The target is an abasic site processing protein from Pseudomonadota, or possibly one domain of it.

Target sequence: MCGRFAIYTPFRRLGQQLGLDFDFPPRYNIAPTQNIPIVRLAADGGFEVAEAHWGLIPFWAKDRKIGYSTINARAETVAEKPAFRAAFKHRRCIIPASGLYEWQDVGGKQKQHWFITDTEGDGLGFAGLWERWADPATGETLESCTIIVGPANDLV

Starting binder, a 90-residue minibinder: MKKKKKKKKKAAKKLFKIFKKSGVPSPAAKALFKLLILYFLFDEDDDDDEYEFDFREIIAKISKNKKLRKLYNNMMDEIEKFLEEDDKNQ

Computed backbone of the complex, before any changes:
Amino acid sequence: MCGRFAIYTPFRRLGQQLGLDFDFPPRYNIAPTQNIPIVRLAADGGFEVAEAHWGLIPFWAKDRKIGYSTINARAETVAEKPAFRAAFKHRRCIIPASGLYEWQDVGGKQKQHWFITDTEGDGLGFAGLWERWADPATGETLESCTIIVGPANDLV
Amino acid sequence: MKKKKKKKKKAAKKLFKIFKKSGVPSPAAKALFKLLILYFLFDEDDDDDEYEFDFREIIAKISKNKKLRKLYNNMMDEIEKFLEEDDKNQ
């Protein structure tokens, strides 16, 4: 489960692959509910960077509250879960990350802290989904995203 | 799979009761009821792309119609209960 990450590396490989030149301001404590950069397919067939709320709001949601439980989507069920399956078909994205924070319970009241990075110092791309939600109460729109996570080795 | 079909049928009956009790006799209310049934309860159909498009069109109308919005919220409350129960059978 990914719950915190950082952006501070150049993402040169991702940029070369997608034809983009990234210039993200450094962020060292990115948390759920914040706006984060995503890389998605643009209307012209190329790729674009957009900002999205971390916590996917399905297009059918009556309000934003579901976003607190949609920061990750499990890979084994993402294609069938109503919250994610429409985006999984049509609105995949890449979420750039330079490193992620992980906490491990080691017994007692303390946790072991880990910071997991790309060994070459360039950054990684999480597989993600994005969605455009229109608030049924107000008509206002919000773009949001989730990070797809695997059962055991979502970083390796 | 047999348990899942029984739960879907029960949820559909609850949605139908909400739809009838609302007293909203409009094409949009009828279309909304059908789309919720098809999208959430018969989600194995190949027509999901058509349902998503129609669903988004109706949601755009919901913001402008208080009665339709109240019906939507009531039916989505039942859909959310169904989805929570369905997840427990994983």

The target's site includes an aromatic pair, Phe59 and Trp60, bordered by the basic residues Lys62, Lys81, Arg85, Lys89 and Arg91. Glu131 and a loop running from Pro136 to Thr138 extend this surface. All structures and binding outcomes here come from computation, not experiment. Each trial edits the best binder so far, called the parent.

## Trial 1: F16Y, D43S, D48Q

For the F16Y, D43S and D48Q variant, predicted binding strength grows, and it becomes the parent. Binder Asp43, in a loop, gives up its salt bridge to target Arg85, which serine only grazes. In helix 3, Gln48 replaces salt bridges to target Arg85 and Lys89 with a hydrogen bond to Arg85. Binder position 16 makes no lasting contact as either residue. The original salt bridges seem dispensable, but no single edit can be credited.

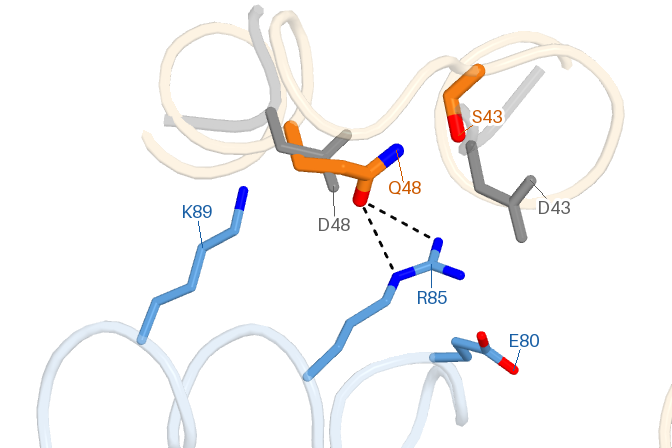
D48Q and D43S near target Glu80, Arg85 and Lys89, with old side chains gray, new ones orange and target residues blue. Only one of the repeated predictions is pictured each time, with dashes for its possible hydrogen bonds; the text goes by what most predictions agree on, which may be fewer bonds.

## Trial 2: D77K

D77K leaves modelled target engagement comparable to the parent's, so the parent stays. This helix 4 charge reversal removes a salt bridge to target Lys62. Binder Glu80 forms one instead, which may compensate.

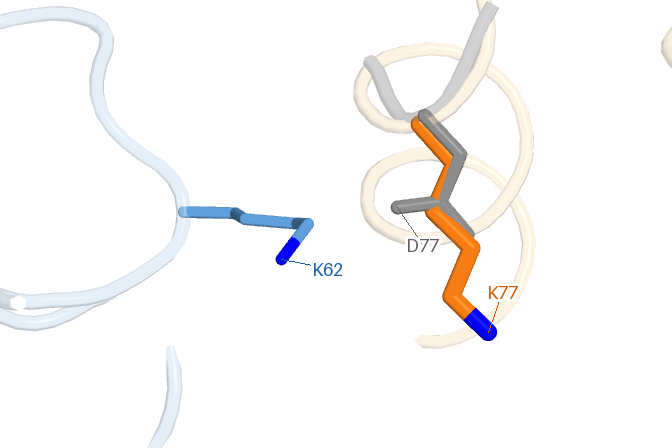
D77K beside target Lys62.

## Trial 3: D49N, Y72R, D87E

With D49N, Y72R and D87E, the binder is expected to bind far less tightly, and the edits are dropped. No reliable pose emerges. In the parent, Asp49 engages target Lys89 and His90, while Asp87 pairs with target Lys81. Binder Tyr72 hydrogen-bonds to the target's Trp60 backbone and rests against Lys62. An arginine there might be repelled by that lysine, but the edits cannot be separated.

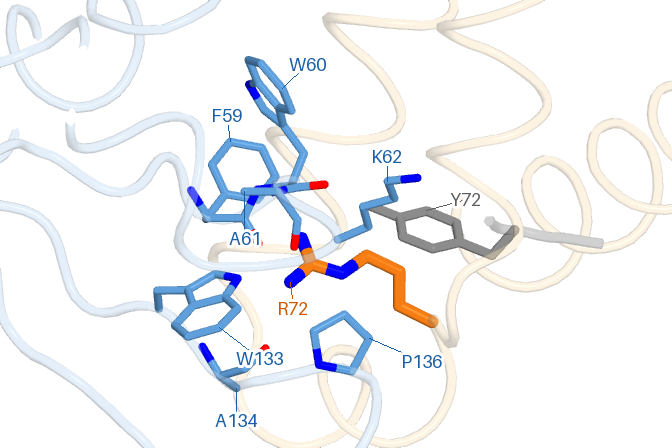
Y72R, overlaid on the parent's pose, near target Trp60, Lys62 and Pro136.

## Trial 4: D77L

For the D77L variant, predicted binding strength persists, and the parent is retained. Leucine trades the salt bridge for packing against target Lys62, and binder Gln90 loses a hydrogen bond to target Lys81. Since acidic, basic and nonpolar residues fare alike, binder position 77 appears permissive.

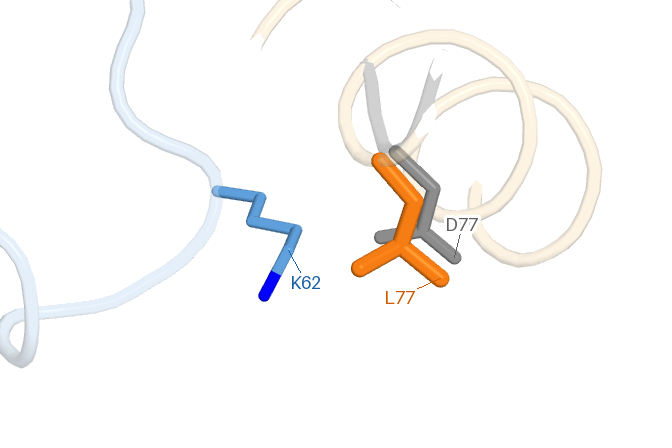
D77L beside target Lys62.

## Trial 5: E52Q

E52Q greatly reduces computed target engagement and is discarded. In helix 3, glutamine still lies against target Phe59 and adds contact with Ala86, but the salt bridge to target Arg91 becomes a hydrogen bond. Nearby, binder Arg56 loses its hold on target Phe59, Glu131 and the Arg132 backbone. Glu52's negative charge probably organizes this network, offsetting the repulsion between binder Arg56 and target Arg91.

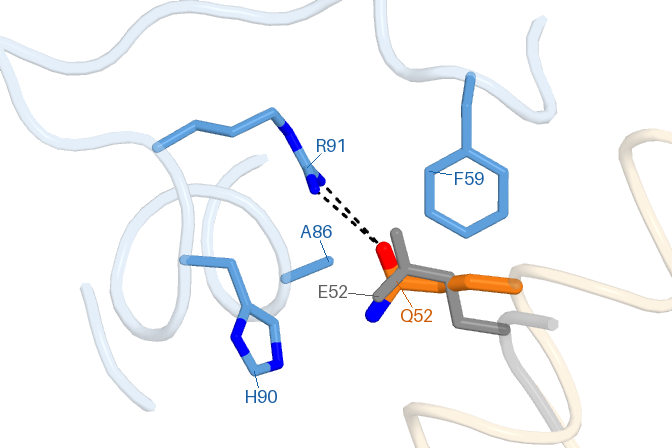
E52Q among target Phe59, Ala86, His90 and Arg91.

## Trial 6: Q48N, R56N, D87N

With Q48N, R56N and D87N, the binder is expected to bind less tightly, so the parent stands. None of the asparagines keeps a stable contact. Binder position 48 releases target Arg85, position 87 releases Lys81, and position 56 releases Phe59, Glu131 and Arg132. Binder Ile59 also shifts from target Phe59 to Ala134. Losing arginine's reach and charge is a plausible cause, though it is not isolated here.

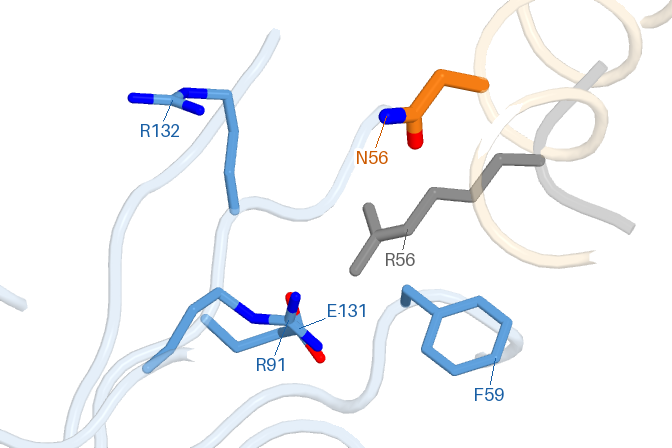
R56N near target Phe59, Arg91, Glu131 and Arg132.

## Trial 7: S63I

For the S63I variant, predicted binding strength shrinks sharply, and the edit is rejected. The parent's Ser63, in helix 3, forms a backbone-to-backbone hydrogen bond with target Pro136. The variant has no dependable pose, perhaps because isoleucine's branched side chain fits poorly so close to the target loop.

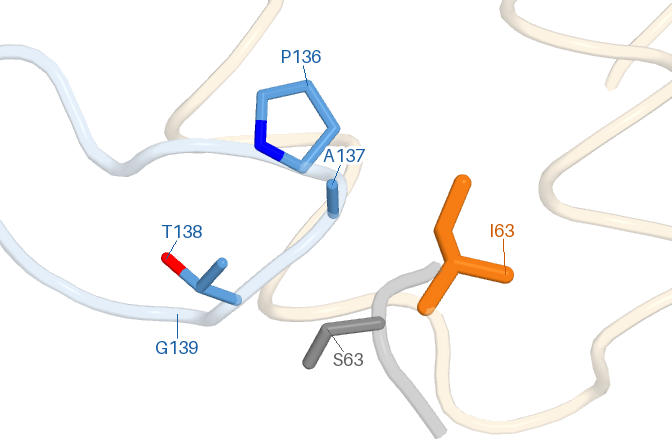
S63I, overlaid on the parent's pose, beside target Pro136 through Gly139.

## Trial 8: D87T

Under D87T, modelled target engagement is about the same, and the parent remains. Threonine, late in helix 4, only brushes target Lys81, where aspartate forms a salt bridge. That ion pair seems to add little, as is common for exposed charges competing with water.

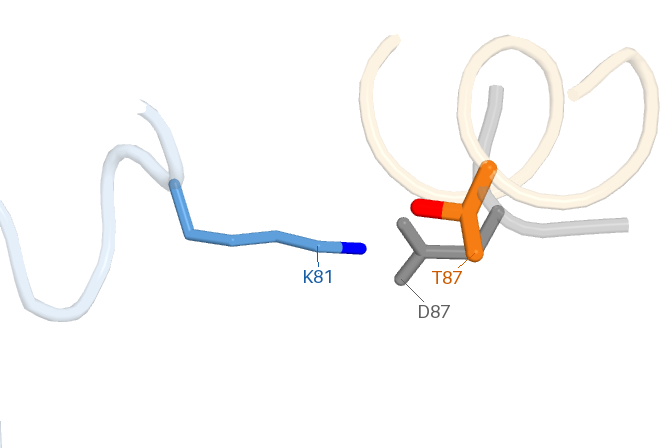
D87T beside target Lys81.

## Trial 9: Y39D, I59S, M76L

With Y39D, I59S and M76L, the binder is expected to bind much less tightly, and the variant is set aside. Its pose is uncertain. In the parent, Tyr39 of helix 2 lies against target Phe59, Trp60 and Arg85, Ile59 against Phe59, and Met76 against Trp60 and Lys62. Smaller polar residues at binder positions 39 and 59 probably strip nonpolar cover from the aromatic pair, although each edit's share is unknown.

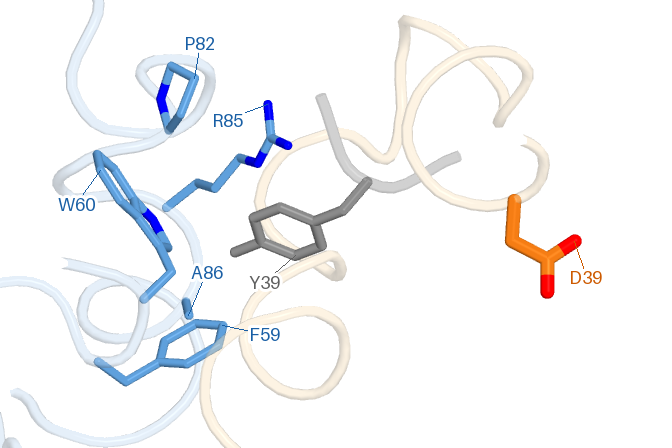
Y39D, overlaid on the parent's pose, near target Phe59, Trp60 and Arg85.

## Trial 10: D45S, D49E, R69K

For the D45S, D49E and R69K variant, predicted binding strength holds steady, leaving the parent in place. Binder position 45 loses its backbone hydrogen bond to target Lys89. Glu49 keeps the hydrogen bond to target His90 but not the salt bridge to Lys89. Binder Lys69 preserves packing on target Ala137 and adds a hydrogen bond to its backbone. Either the Lys89 contacts matter little or gains elsewhere offset them.

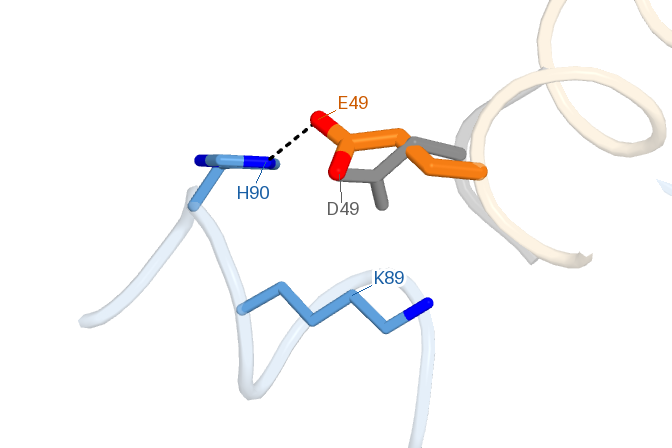
D49E near target Lys89 and His90.

## Trial 11: S63P

S63P improves computed target engagement and is carried forward. The backbone hydrogen bond to target Pro136 gives way to packing against Pro136, Thr138 and Gly139. Proline's compact ring apparently nests against this loop. Given the isoleucine result, shape seems to matter more here than nonpolar character alone.

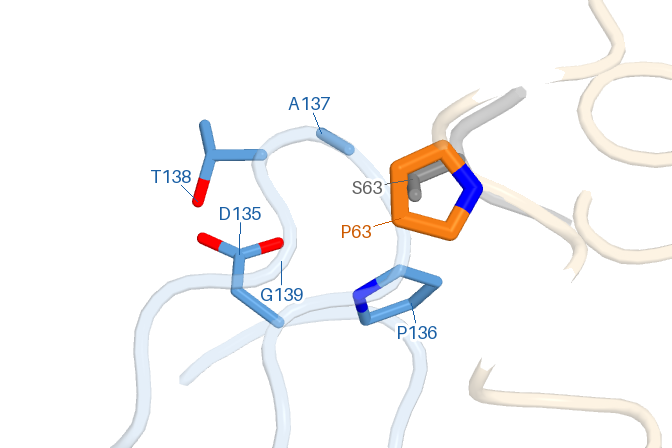
S63P beside target Asp135 through Gly139.

## Trial 12: F40Y, R69Y, E80K

With F40Y, R69Y and E80K, the binder is expected to bind far more weakly, and none is kept. Binder Tyr40 retains contact with target Trp60 but loses Pro82. Tyr69 adds target Pro136 to its Ala137 contact, while Lys80 loses a marginal contact with target Lys62. Elsewhere, binder Tyr39 stops packing on target Arg85, and Tyr72 and Met76 leave Lys62. The hydroxyl at position 40 may disturb a snug nonpolar fit, but the other edits could equally be responsible.

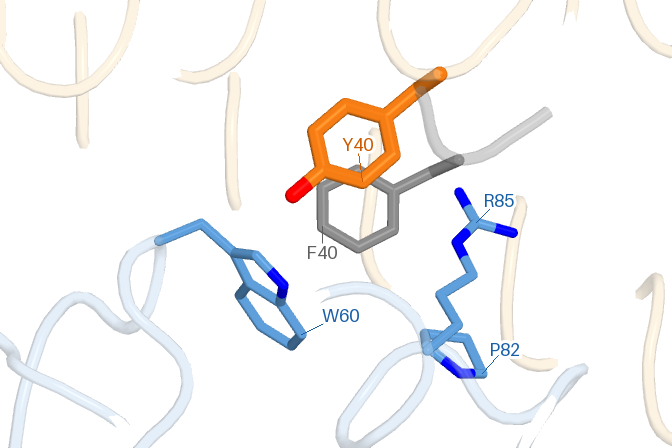
F40Y among target Trp60, Pro82 and Arg85.

## Trial 13: A12K, S43P, F55L

For the A12K, S43P and F55L variant, predicted binding strength rises, making it the new parent. Binder position 12 stays clear of the target, and Pro43, like serine, only skims target Arg85. In helix 3, Leu55 keeps contact with target Phe59 but gives up Trp60. These contacts do not explain the gain.

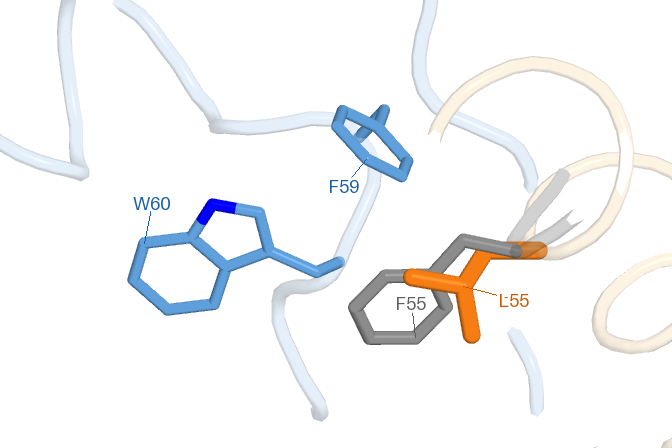
F55L beside target Phe59 and Trp60.

## Trial 14: M76I

M76I sharply lowers modelled target engagement and is not adopted. The parent's Met76, in helix 4, rests on target Trp60, whereas the variant yields no trustworthy pose. In this setting, branched isoleucine may be unable to mimic the longer, flexible methionine.

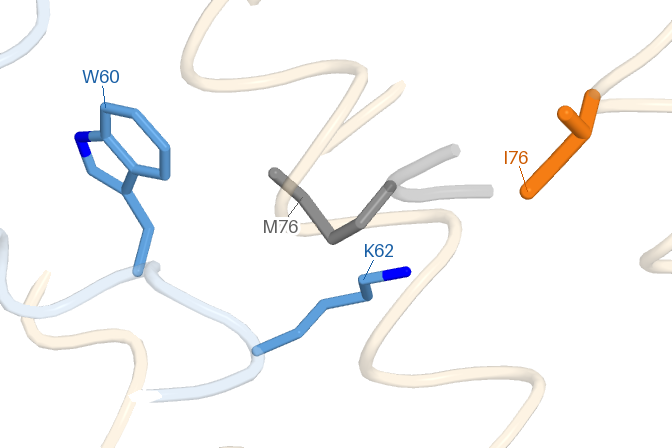
M76I, overlaid on the parent's pose, near target Trp60 and Lys62.

## Trial 15: L38Q, Y72F, M76I

With L38Q, Y72F and M76I, the binder is expected to bind about as tightly, so the parent is kept. Binder position 38 has no persistent contact before or after. Phe72 loses the hydrogen bond to the target's Trp60 backbone but still packs against Lys62 and Pro136. Ile76 now touches target Lys62 instead of Trp60. Isoleucine's cost therefore depends on context. Removing the hydroxyl at binder position 72 might let it settle, though L38Q could also contribute.

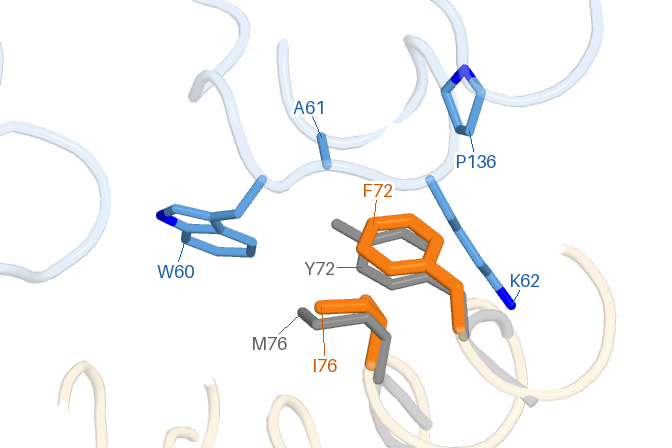
Y72F and M76I near target Trp60, Ala61, Lys62 and Pro136.

## The final design

The best design is the trial 13 variant, carrying A12K, F16Y, D43P, D48Q, F55L and S63P relative to the start. It is predicted to bind far better than the starting binder, with a confidently modelled interface.

Final sequence: MKKKKKKKKKAKKKLYKIFKKSGVPSPAAKALFKLLILYFLFPEDDDQDEYEFDLREIIAKIPKNKKLRKLYNNMMDEIEKFLEEDDKNQ

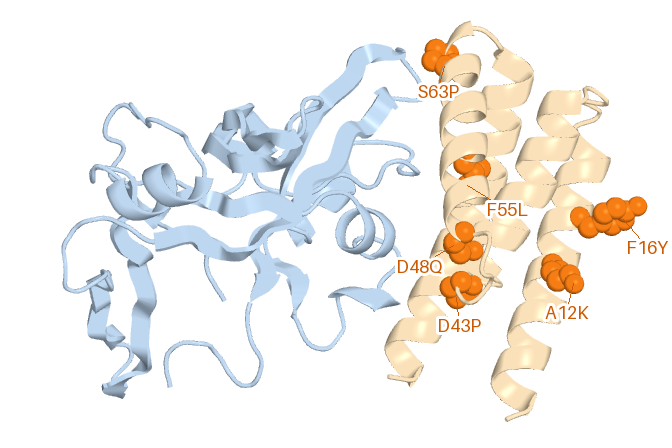
The final complex, with the target pale blue, the binder pale orange and side chains that differ from the start as orange spheres.

## What the target wants

The predictions favor nonpolar cover over target Phe59 and Trp60, supplied by binder Tyr39, Phe40, Leu55 and Met76, with an aromatic residue at 72 against target Lys62 and Pro136. They favor a negative charge at binder position 52 facing target Arg91, probably supported by Arg56 reaching target Glu131, and a compact proline at 63 against the target's Pro136 loop. Binder positions 77 and 87 tolerate losing their salt bridges, as do 43 and 48 in the combination tried.

The models disfavor neutralizing binder Glu52, placing isoleucine at 63, and introducing isoleucine at 76 on its own. Less certainly, because the evidence comes from combined edits, they argue against shortening Arg56 or adding polarity at binder positions 39, 40, 59 and 72.